The target is a bacterial DUF6398 domain-containing protein.

Target sequence: MVVKKSTNVPKAFEDDYASMIAITDDFCEKHLNHEYLGLARYAVAGLYRKRPTPLASGKSQTWACAILYALGQVNYLSDKSTSPYMAMADLSGLFGIASSTAGNKAKTVREALKMHQLVHDWMLPSLVAENDTVWLISFNGLIVDARELPLEVQEEAYARGLIPYIE

Starting minibinder: SLHPESGGIEPPGPPGLEMLAHILELLEENMAEAEREGNYELLAYFQKLYAKVEREHPIEVRRIRRQKRNNQ

Computed backbone of the complex, before any changes:
């Protein structure tokens, strides 16, 4: 089953969600942008929907750092040609978290949410808009731009999470 | 799905940066088959897609080509 982006959380975790996003919202407003802010909210909610949730133990500050570290990794945050730009060591340093700890917990986040580079659900919306590669699928062994296929095929690709939307 | 068991729509490769390497490999295969069949419209289509991937991911394509040379 493909998990669509959502800020829904179990009722038991609504207060925890609010506390966690207070940390990630503040960091994104001060140091990143509104696109990272939105993705971070989806990531926090997605982690609270996991059973068991990895967020049940450990400090909120550490997990907030790990979430933004993971999003930065898959969105090229440390590439000087991107905007916003931040070295990963600077991100963990602003949280006061050792780089190795941030990296290890970020790996936990990426694995739990199936975050990878070029996975459109975890790409900044502005990067999705610039990248035709997110539309490429294998159709009967051929690489094709899904937008050129019949609507019913596009609907199936979207339902499977292979393309970001239907135009 | 009209393709019964395994066909139709699939991811273009494993998730992440390995996806680009698989896309390029499949496009090379697709171009070779289109050329063998004399389907020059389809060949041009795959060539256009290949160029888009190169243009949009220049650093990663260089890395993929370097890795291929090192593995040969």
């Amino acid at each position: 089953m493909v998990v669509k982006k959502s800020t829904n959380v179990p009722k038991a975790f609504e207060d925890d969600y609010a506390s966690m996003i207070a940390i990630t919202d503040d960091f994104c407003e001060k140091h990143l942008n509104h696109e990272y802010l939105g993705l971070a909210r989806y990531a926090v909610a997605g982690l609270y929907r996991k059973r068991p949730t990895p967020l049940a133990s450990g400090k909120s500050q550490t997990w907030a750092c790990a979430i933004l570290y993971a999003l930065g990794q898959v969105n090229y945050l440390s590439d000087k040609s991107t905007s916003p730009y931040m070295a990963m060591a600077d991100l963990s340093g602003l949280f006061g978290i050792a780089s190795s700890t941030a990296g290890n917990k970020a790996k936990t986040v990426r694995e739990a949410l199936k975050m990878h580079q070029l996975v459109h659900d975890w790409m900044l919306p502005s990067l999705v808009a610039e990248n035709d590669t997110v539309w490429l699928i294998s159709f009967n062994g051929l690489i094709v731009d899904a937008r050129e296929l019949p609507l019913e095929v596009q609907e199936e690709a979207y339902a499977r999470g292979l393309i970001p939307y239907i135009e | 799905s009209l393709h019964p068991e395994s066909g139709g729509i699939e991811p273009p490769g494993p998730p992440g940066l390995e996806m680009l390497a698989h896309i390029l490999e499949l496009l090379e295969e697709n171009m070779a088959e289109a050329e063998r069949e004399g389907n020059y419209e389809l060949l041009a289509y795959f060539q256009k897609l290949y160029a888009k991937v190169e243009r949009e991911h220049p650093i990663e394509v260089r890395r993929i080509r370097r890795q291929k040379r090192n593995n040969q």

Every structure and every effect on binding here is computed, and none has been measured.

## Candidate 1: P12S + H57T

The binder's loop residue P12 rests on target L136 and I137, while H57, in helix 2, touches target L118 and hydrogen-bonds to N131 and T133. Replacing both is predicted to destabilize the complex severely. No reliable pose emerges, perhaps because serine is less rigid and hydrophobic than proline, or because threonine lacks histidine's reach.

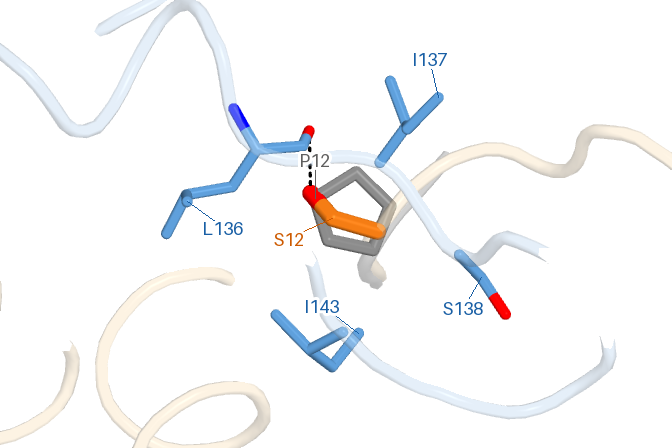
P12S near L136 and I137, with the old side chain gray, the new one orange and target residues blue. Here and below, any dashes link polar atoms that lie close in one sampled model; the text follows the consensus of the predictions, so the two can differ.

## Candidate 2: L27A + K52R

L27, in helix 1, lies against target I143, and K52, in helix 2, just brushes target D132. This pair ranks far lower, with no dependable placement. Arginine keeps the charge, so alanine's smaller hydrophobic surface is a plausible but unproven cause.

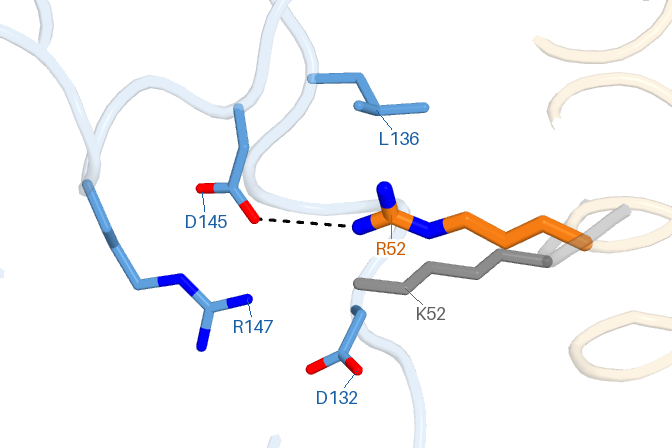
K52R near target D132 and D145.

## Candidate 3: N30R + Y45D

N30, in helix 1, touches target L142 and hydrogen-bonds to the backbone of G141 and I143. Y45, in helix 2, packs against target V144 and E148, bonding to E148 and the D145 backbone. The candidate is a much poorer predicted binder, and its pose is uncertain. Arginine may overshoot the backbone, and aspartate would bring negative charge toward acidic neighbors.

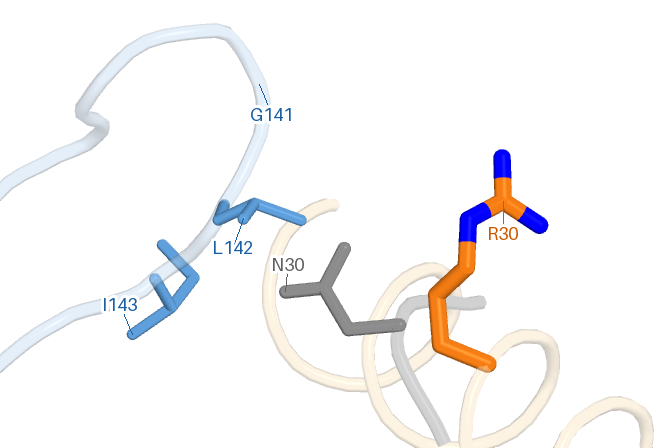
N30R beside target G141, L142 and I143, overlaid on the earlier pose.

## Candidate 4: P15F + N30S

The loop's P15 leans on target H116, and N30 bonds to the target backbone. These edits are expected to reduce affinity greatly. F15 touches target H116 and V119, but S30 only grazes L142, and binder L17, I23 and L49 lose contacts. Serine seems too short to keep asparagine's hydrogen bonds, though phenylalanine may share the blame.

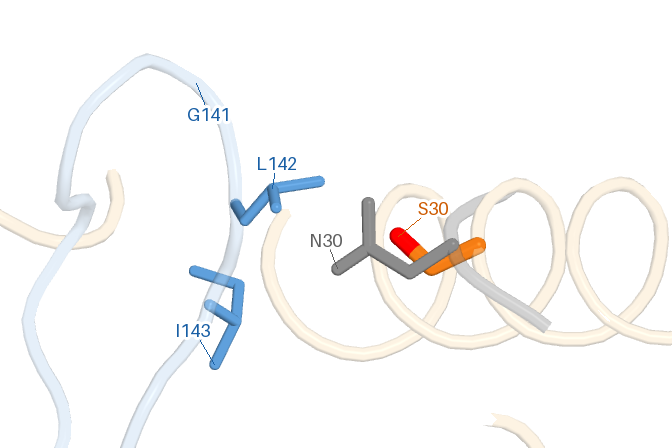
N30S beside target G141, L142 and I143.

## Candidate 5: S1W + G16Q

The terminal S1 has no lasting contact, while the loop's G16 skims target H116, Q117 and L118. Predicted binding diminishes sharply, leaving no trustworthy pose. Position 16 may need glycine's small size or backbone freedom.

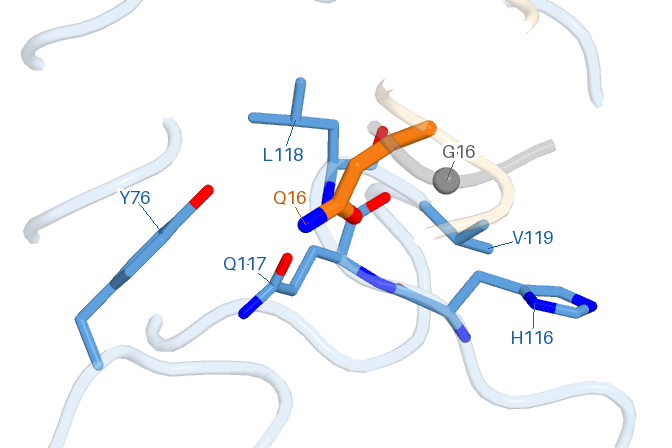
G16Q near target H116, Q117 and L118, overlaid on the earlier pose.

## Candidate 6: P12M + G16M

Methionine replaces both the proline on target L136 and I137 and the glycine beside Q117. The design ranks far below the current lead and cannot be placed with confidence. Hydrophobicity alone may not substitute for the loop shape these residues allow.

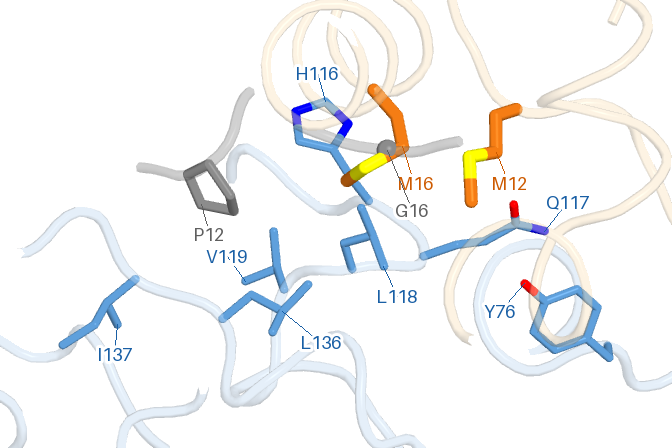
G16M and P12M with target H116, Q117, L136 and I137.

## Candidate 7: Y45F + E56Y

Y45 hydrogen-bonds to target D145 and E148. E56, also in helix 2, touches target N131 and bonds to D132 and T133, despite sharing D132's charge. A large destabilization is predicted, with no settled pose. Losing tyrosine's hydroxyl or glutamate's hydrogen bonds may outweigh any relief from repulsion.

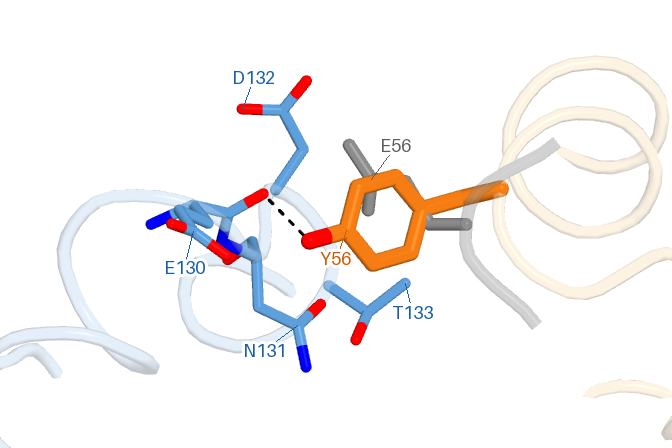
E56Y near target N131, D132 and T133.

## Candidate 8: L17Y + L27I

In helix 1, L17 meets target Q117 and L27 meets I143. The result is a poorer predicted binder. I27 keeps its partner, but Y17 finds no stable one. Binder F46 and H57 gain contacts, while I23 leaves target L136, and Y45 and L49 leave V144, suggesting a less snug fit.

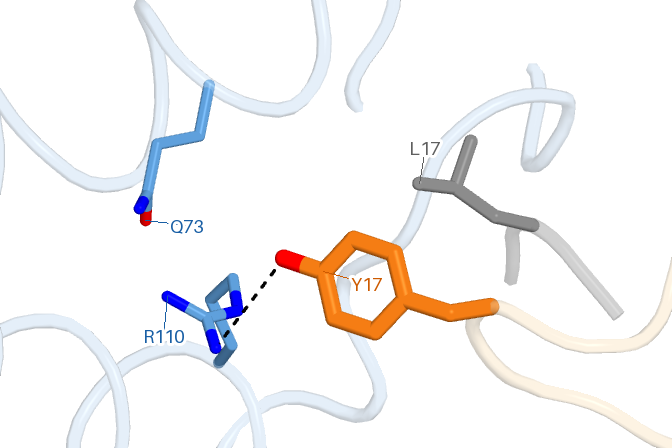
L17Y near target Q73 and R110, with the old binder overlaid on the new pose.

## Candidate 9: I23L + V53Y

I23, in helix 1, sits on target L136, and V53, in helix 2, lightly touches T133 and L136. Affinity is expected to fall steeply, and no convincing pose appears. Tyrosine may crowd this patch, although leucine's different branching could also matter.

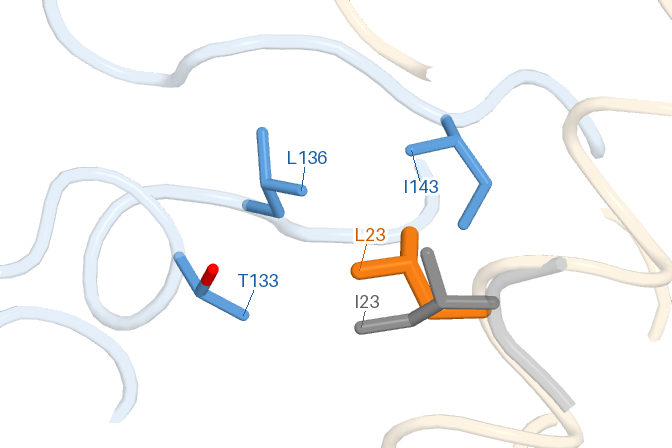
I23L near target T133, L136 and I143, overlaid on the earlier pose.

## Candidate 10: H3F + P15V

H3, in the opening loop, has no regular partner, and P15 contacts target H116. The ranking is essentially unchanged, so the starting design stays. F3 settles onto target F139, L142, V144 and L149, while V15 leaves H116 and merely brushes K114 and V119. The hydrophobic gain may be offset by losses, including contacts from binder L17 and I23.

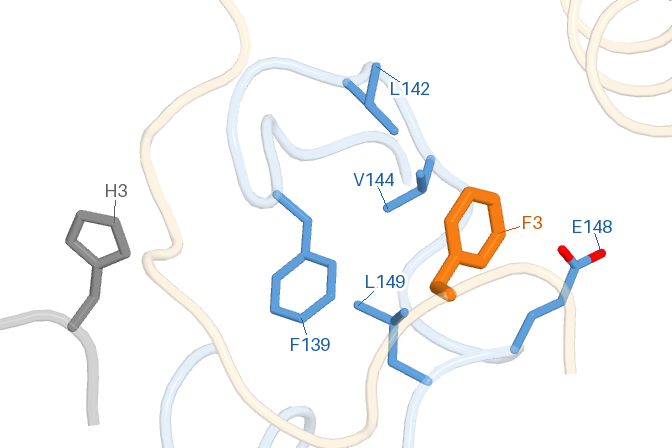
H3F against target F139, L142, V144 and L149, with the old binder overlaid on the new pose.

## Candidate 11: E10S + P12Y

The loop's E10 pairs backbone to backbone with target S138, just before P12 meets L136 and I137. This candidate is predicted to diminish binding drastically, and its placement is unresolved. Serine could keep a backbone bond, so suspicion falls on P12, though it is never edited alone.

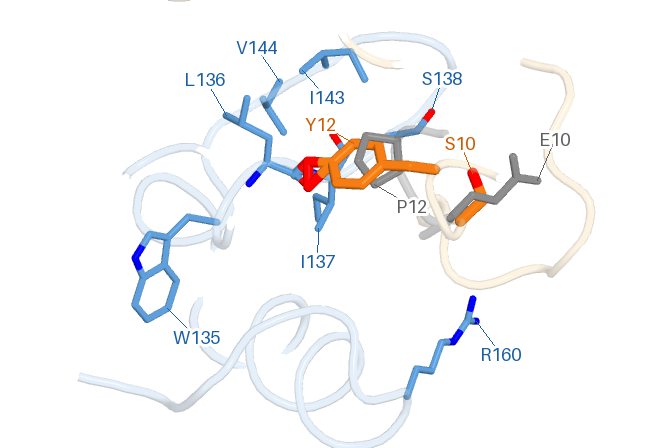
P12Y and E10S near target L136, I137 and S138.

## Candidate 12: G16N + L17D

G16 and L17 sit where the loop enters helix 1, beside target Q117. Together the edits rank much lower and yield no credible pose. Asparagine may crowd the turn, and aspartate trades leucine's packing surface for a charge that is costly to bury.

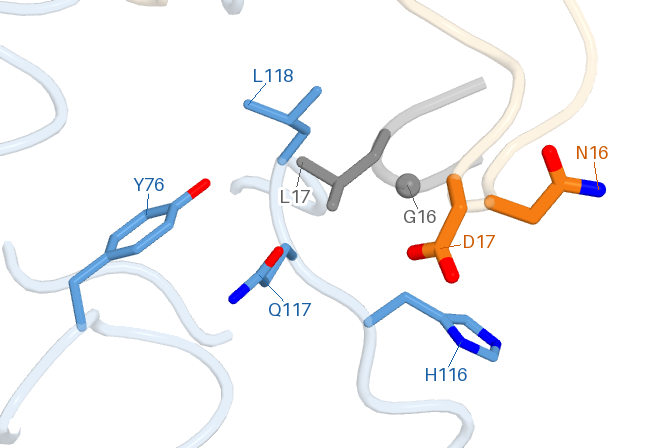
G16N and L17D near target H116, Q117 and L118.

## Candidate 13: G7E + N30M

The loop's G7 grazes target N140, while N30 bonds to the backbone of G141 and I143. The complex is predicted to be far less stable, with its geometry in doubt. Methionine cannot reproduce asparagine's amide hydrogen bonds, which may explain the loss, though E7 could contribute.

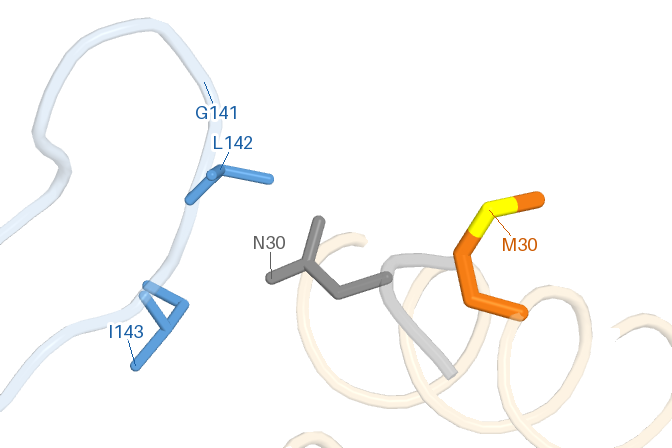
N30M beside target G141, L142 and I143, overlaid on the earlier pose.

## Candidate 14: H3F + I64N

Neither H3 nor I64, in helix 2, holds a persistent target contact. This combination is a better predicted binder and becomes the current lead. F3 again covers target F139, L142, V144 and L149, while N64 stays unengaged. Binder I9 and L17 gain contacts, though I9, L20 and I23 also lose some. Burying the aromatic ring plausibly helps, but H3F is never tried alone.

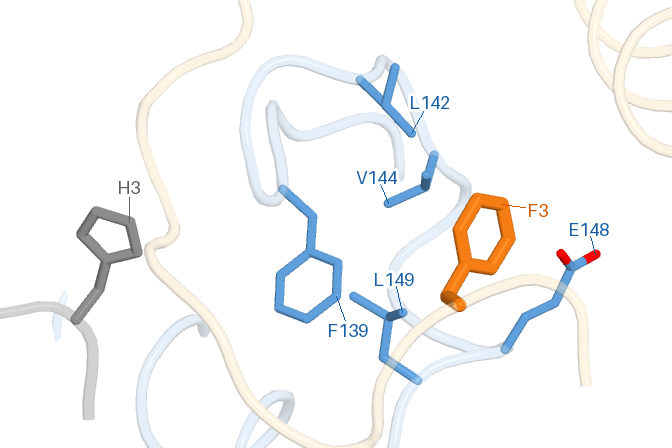
H3F against target F139, L142, V144 and L149, with the old binder overlaid on the new pose.

## Candidate 15: G7L + P58E

In the current lead, G7 skims target F139 and N140, and P58, in helix 2, skims S81. The pair is expected to enhance affinity greatly and is carried forward with H3F + I64N.

The pose shifts. L7 rests on target E156, and E58 has no lasting partner. Binder K52 forms a salt bridge with target D132, L20 regains L118 and I23 reaches I143, while F3 leaves F139, L142 and V144. Removing proline may let helix 2 run more regularly along the target, but the two edits' contributions cannot be separated.

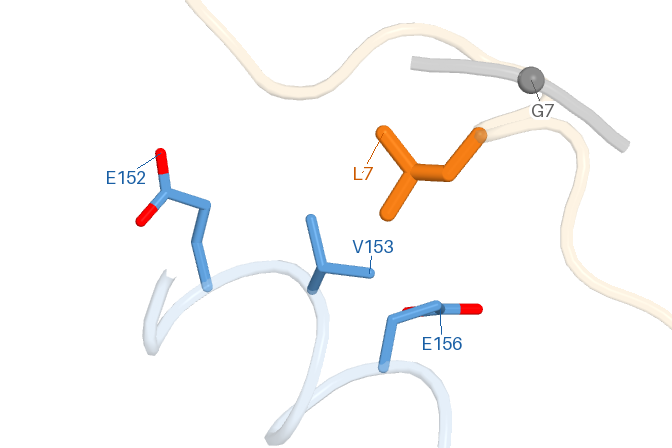
G7L near target E152, V153 and E156, with the old binder overlaid on the new pose.

## Candidate 16: R66L + Q67L

Late in helix 2, R66 now forms a salt bridge with target D79 and a hydrogen bond to S81. Q67 touches target Y76 and S78 and bonds to the backbone of Q73, L77 and S78. The double leucine ranks lower than the current lead. L66 only brushes D79, and L67 only Q73, suggesting that this polar surface needs hydrogen-bonding side chains.

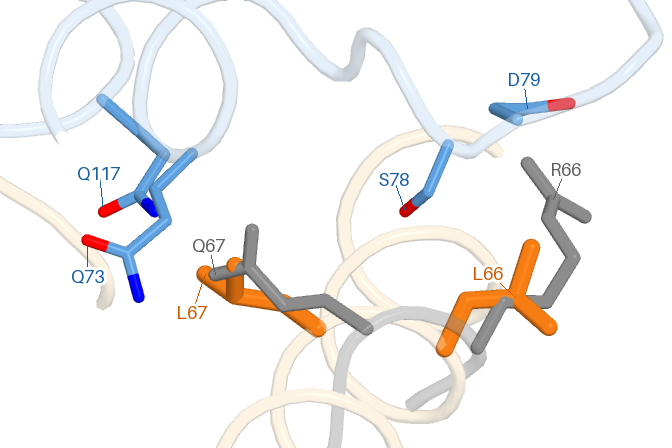
Q67L and R66L near target Q73, S78 and D79, with the old binder overlaid on the new pose.

## Candidate 17: G8M + R63K

The loop's G8 pairs with the backbone of target N140. R63, in helix 2, lies on target Y76 and D79 and forms a salt bridge with E130. Predicted binding hardly changes, and the current lead stays. M8 keeps the backbone pairing and adds a bond to N140, while K63 keeps the packing without the salt bridge. Small gains and losses may cancel.

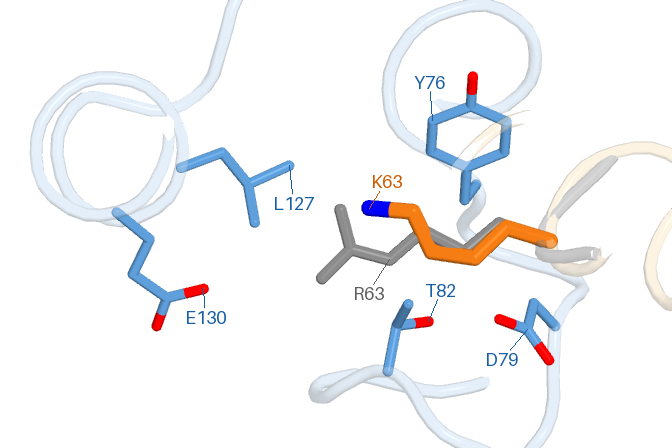
R63K near target Y76, D79 and E130.

## Candidate 18: F46K + R63V

F46, in helix 2, packs against target L142, and R63 spans Y76, D79 and E130. These edits are predicted to destabilize the complex heavily. K46 trades its packing for a bond to the I143 backbone, V63 keeps only Y76, and binder residues 15 to 17 lose contacts. Since the previous candidate tolerates losing the salt bridge, the likelier costs are the missing aromatic ring or valine's short, uncharged side chain.

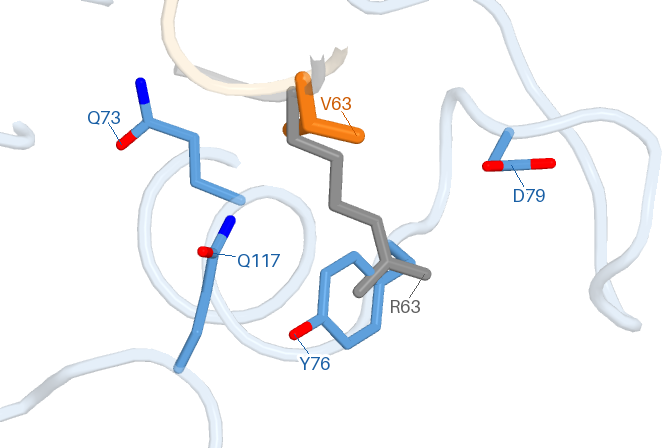
R63V near target Y76 and D79, with the old binder overlaid on the new pose.

## What the target wants

The best design is candidate 15, carrying H3F + G7L + P58E + I64N. It ranks far above the start, with a confidently modelled interface.

Final sequence: SLFPESLGIEPPGPPGLEMLAHILELLEENMAEAEREGNYELLAYFQKLYAKVEREHEIEVRRNRRQKRNNQ

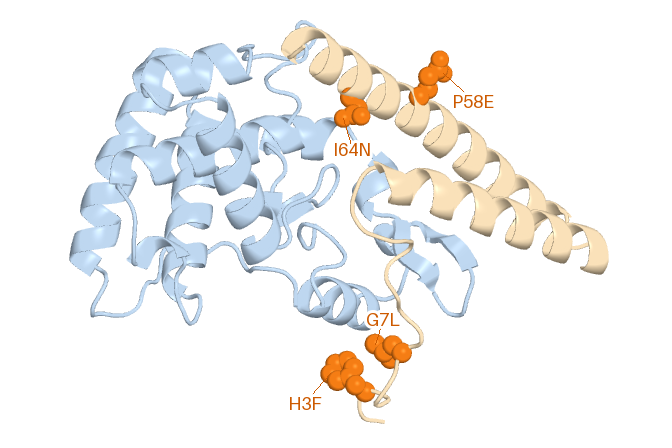
The final complex, with the target pale blue, the binder pale orange and the changed side chains as orange spheres.

Because edits come in pairs, preferences at single positions remain inferences. The predictions favor a binder loop that pairs its backbone with target N140 and S138 through positions 8 and 10, sets I9 among target F139, V153 and A157, and keeps P12 and G16. Hydrophobic residues at 3 and 7 accompany the gains.

In the helices, they favor nonpolar binder M19 and L20 on target L118, and I23, L26, L27, F46 and L49 around target L136, L142 and I143. Beside these, binder N30 and Y45 supply hydrogen bonds to the target backbone.

Farther along helix 2, they favor polar side chains: binder K52 for target D132, E56 for N131, a long basic residue at 63, R66 for D79, and Q67, N70 and N71 around S78.

The predictions argue against replacing P12, G16 or N30, removing Y45's hydroxyl, shrinking or charging the hydrophobic contacts, and putting leucines on the polar end of helix 2.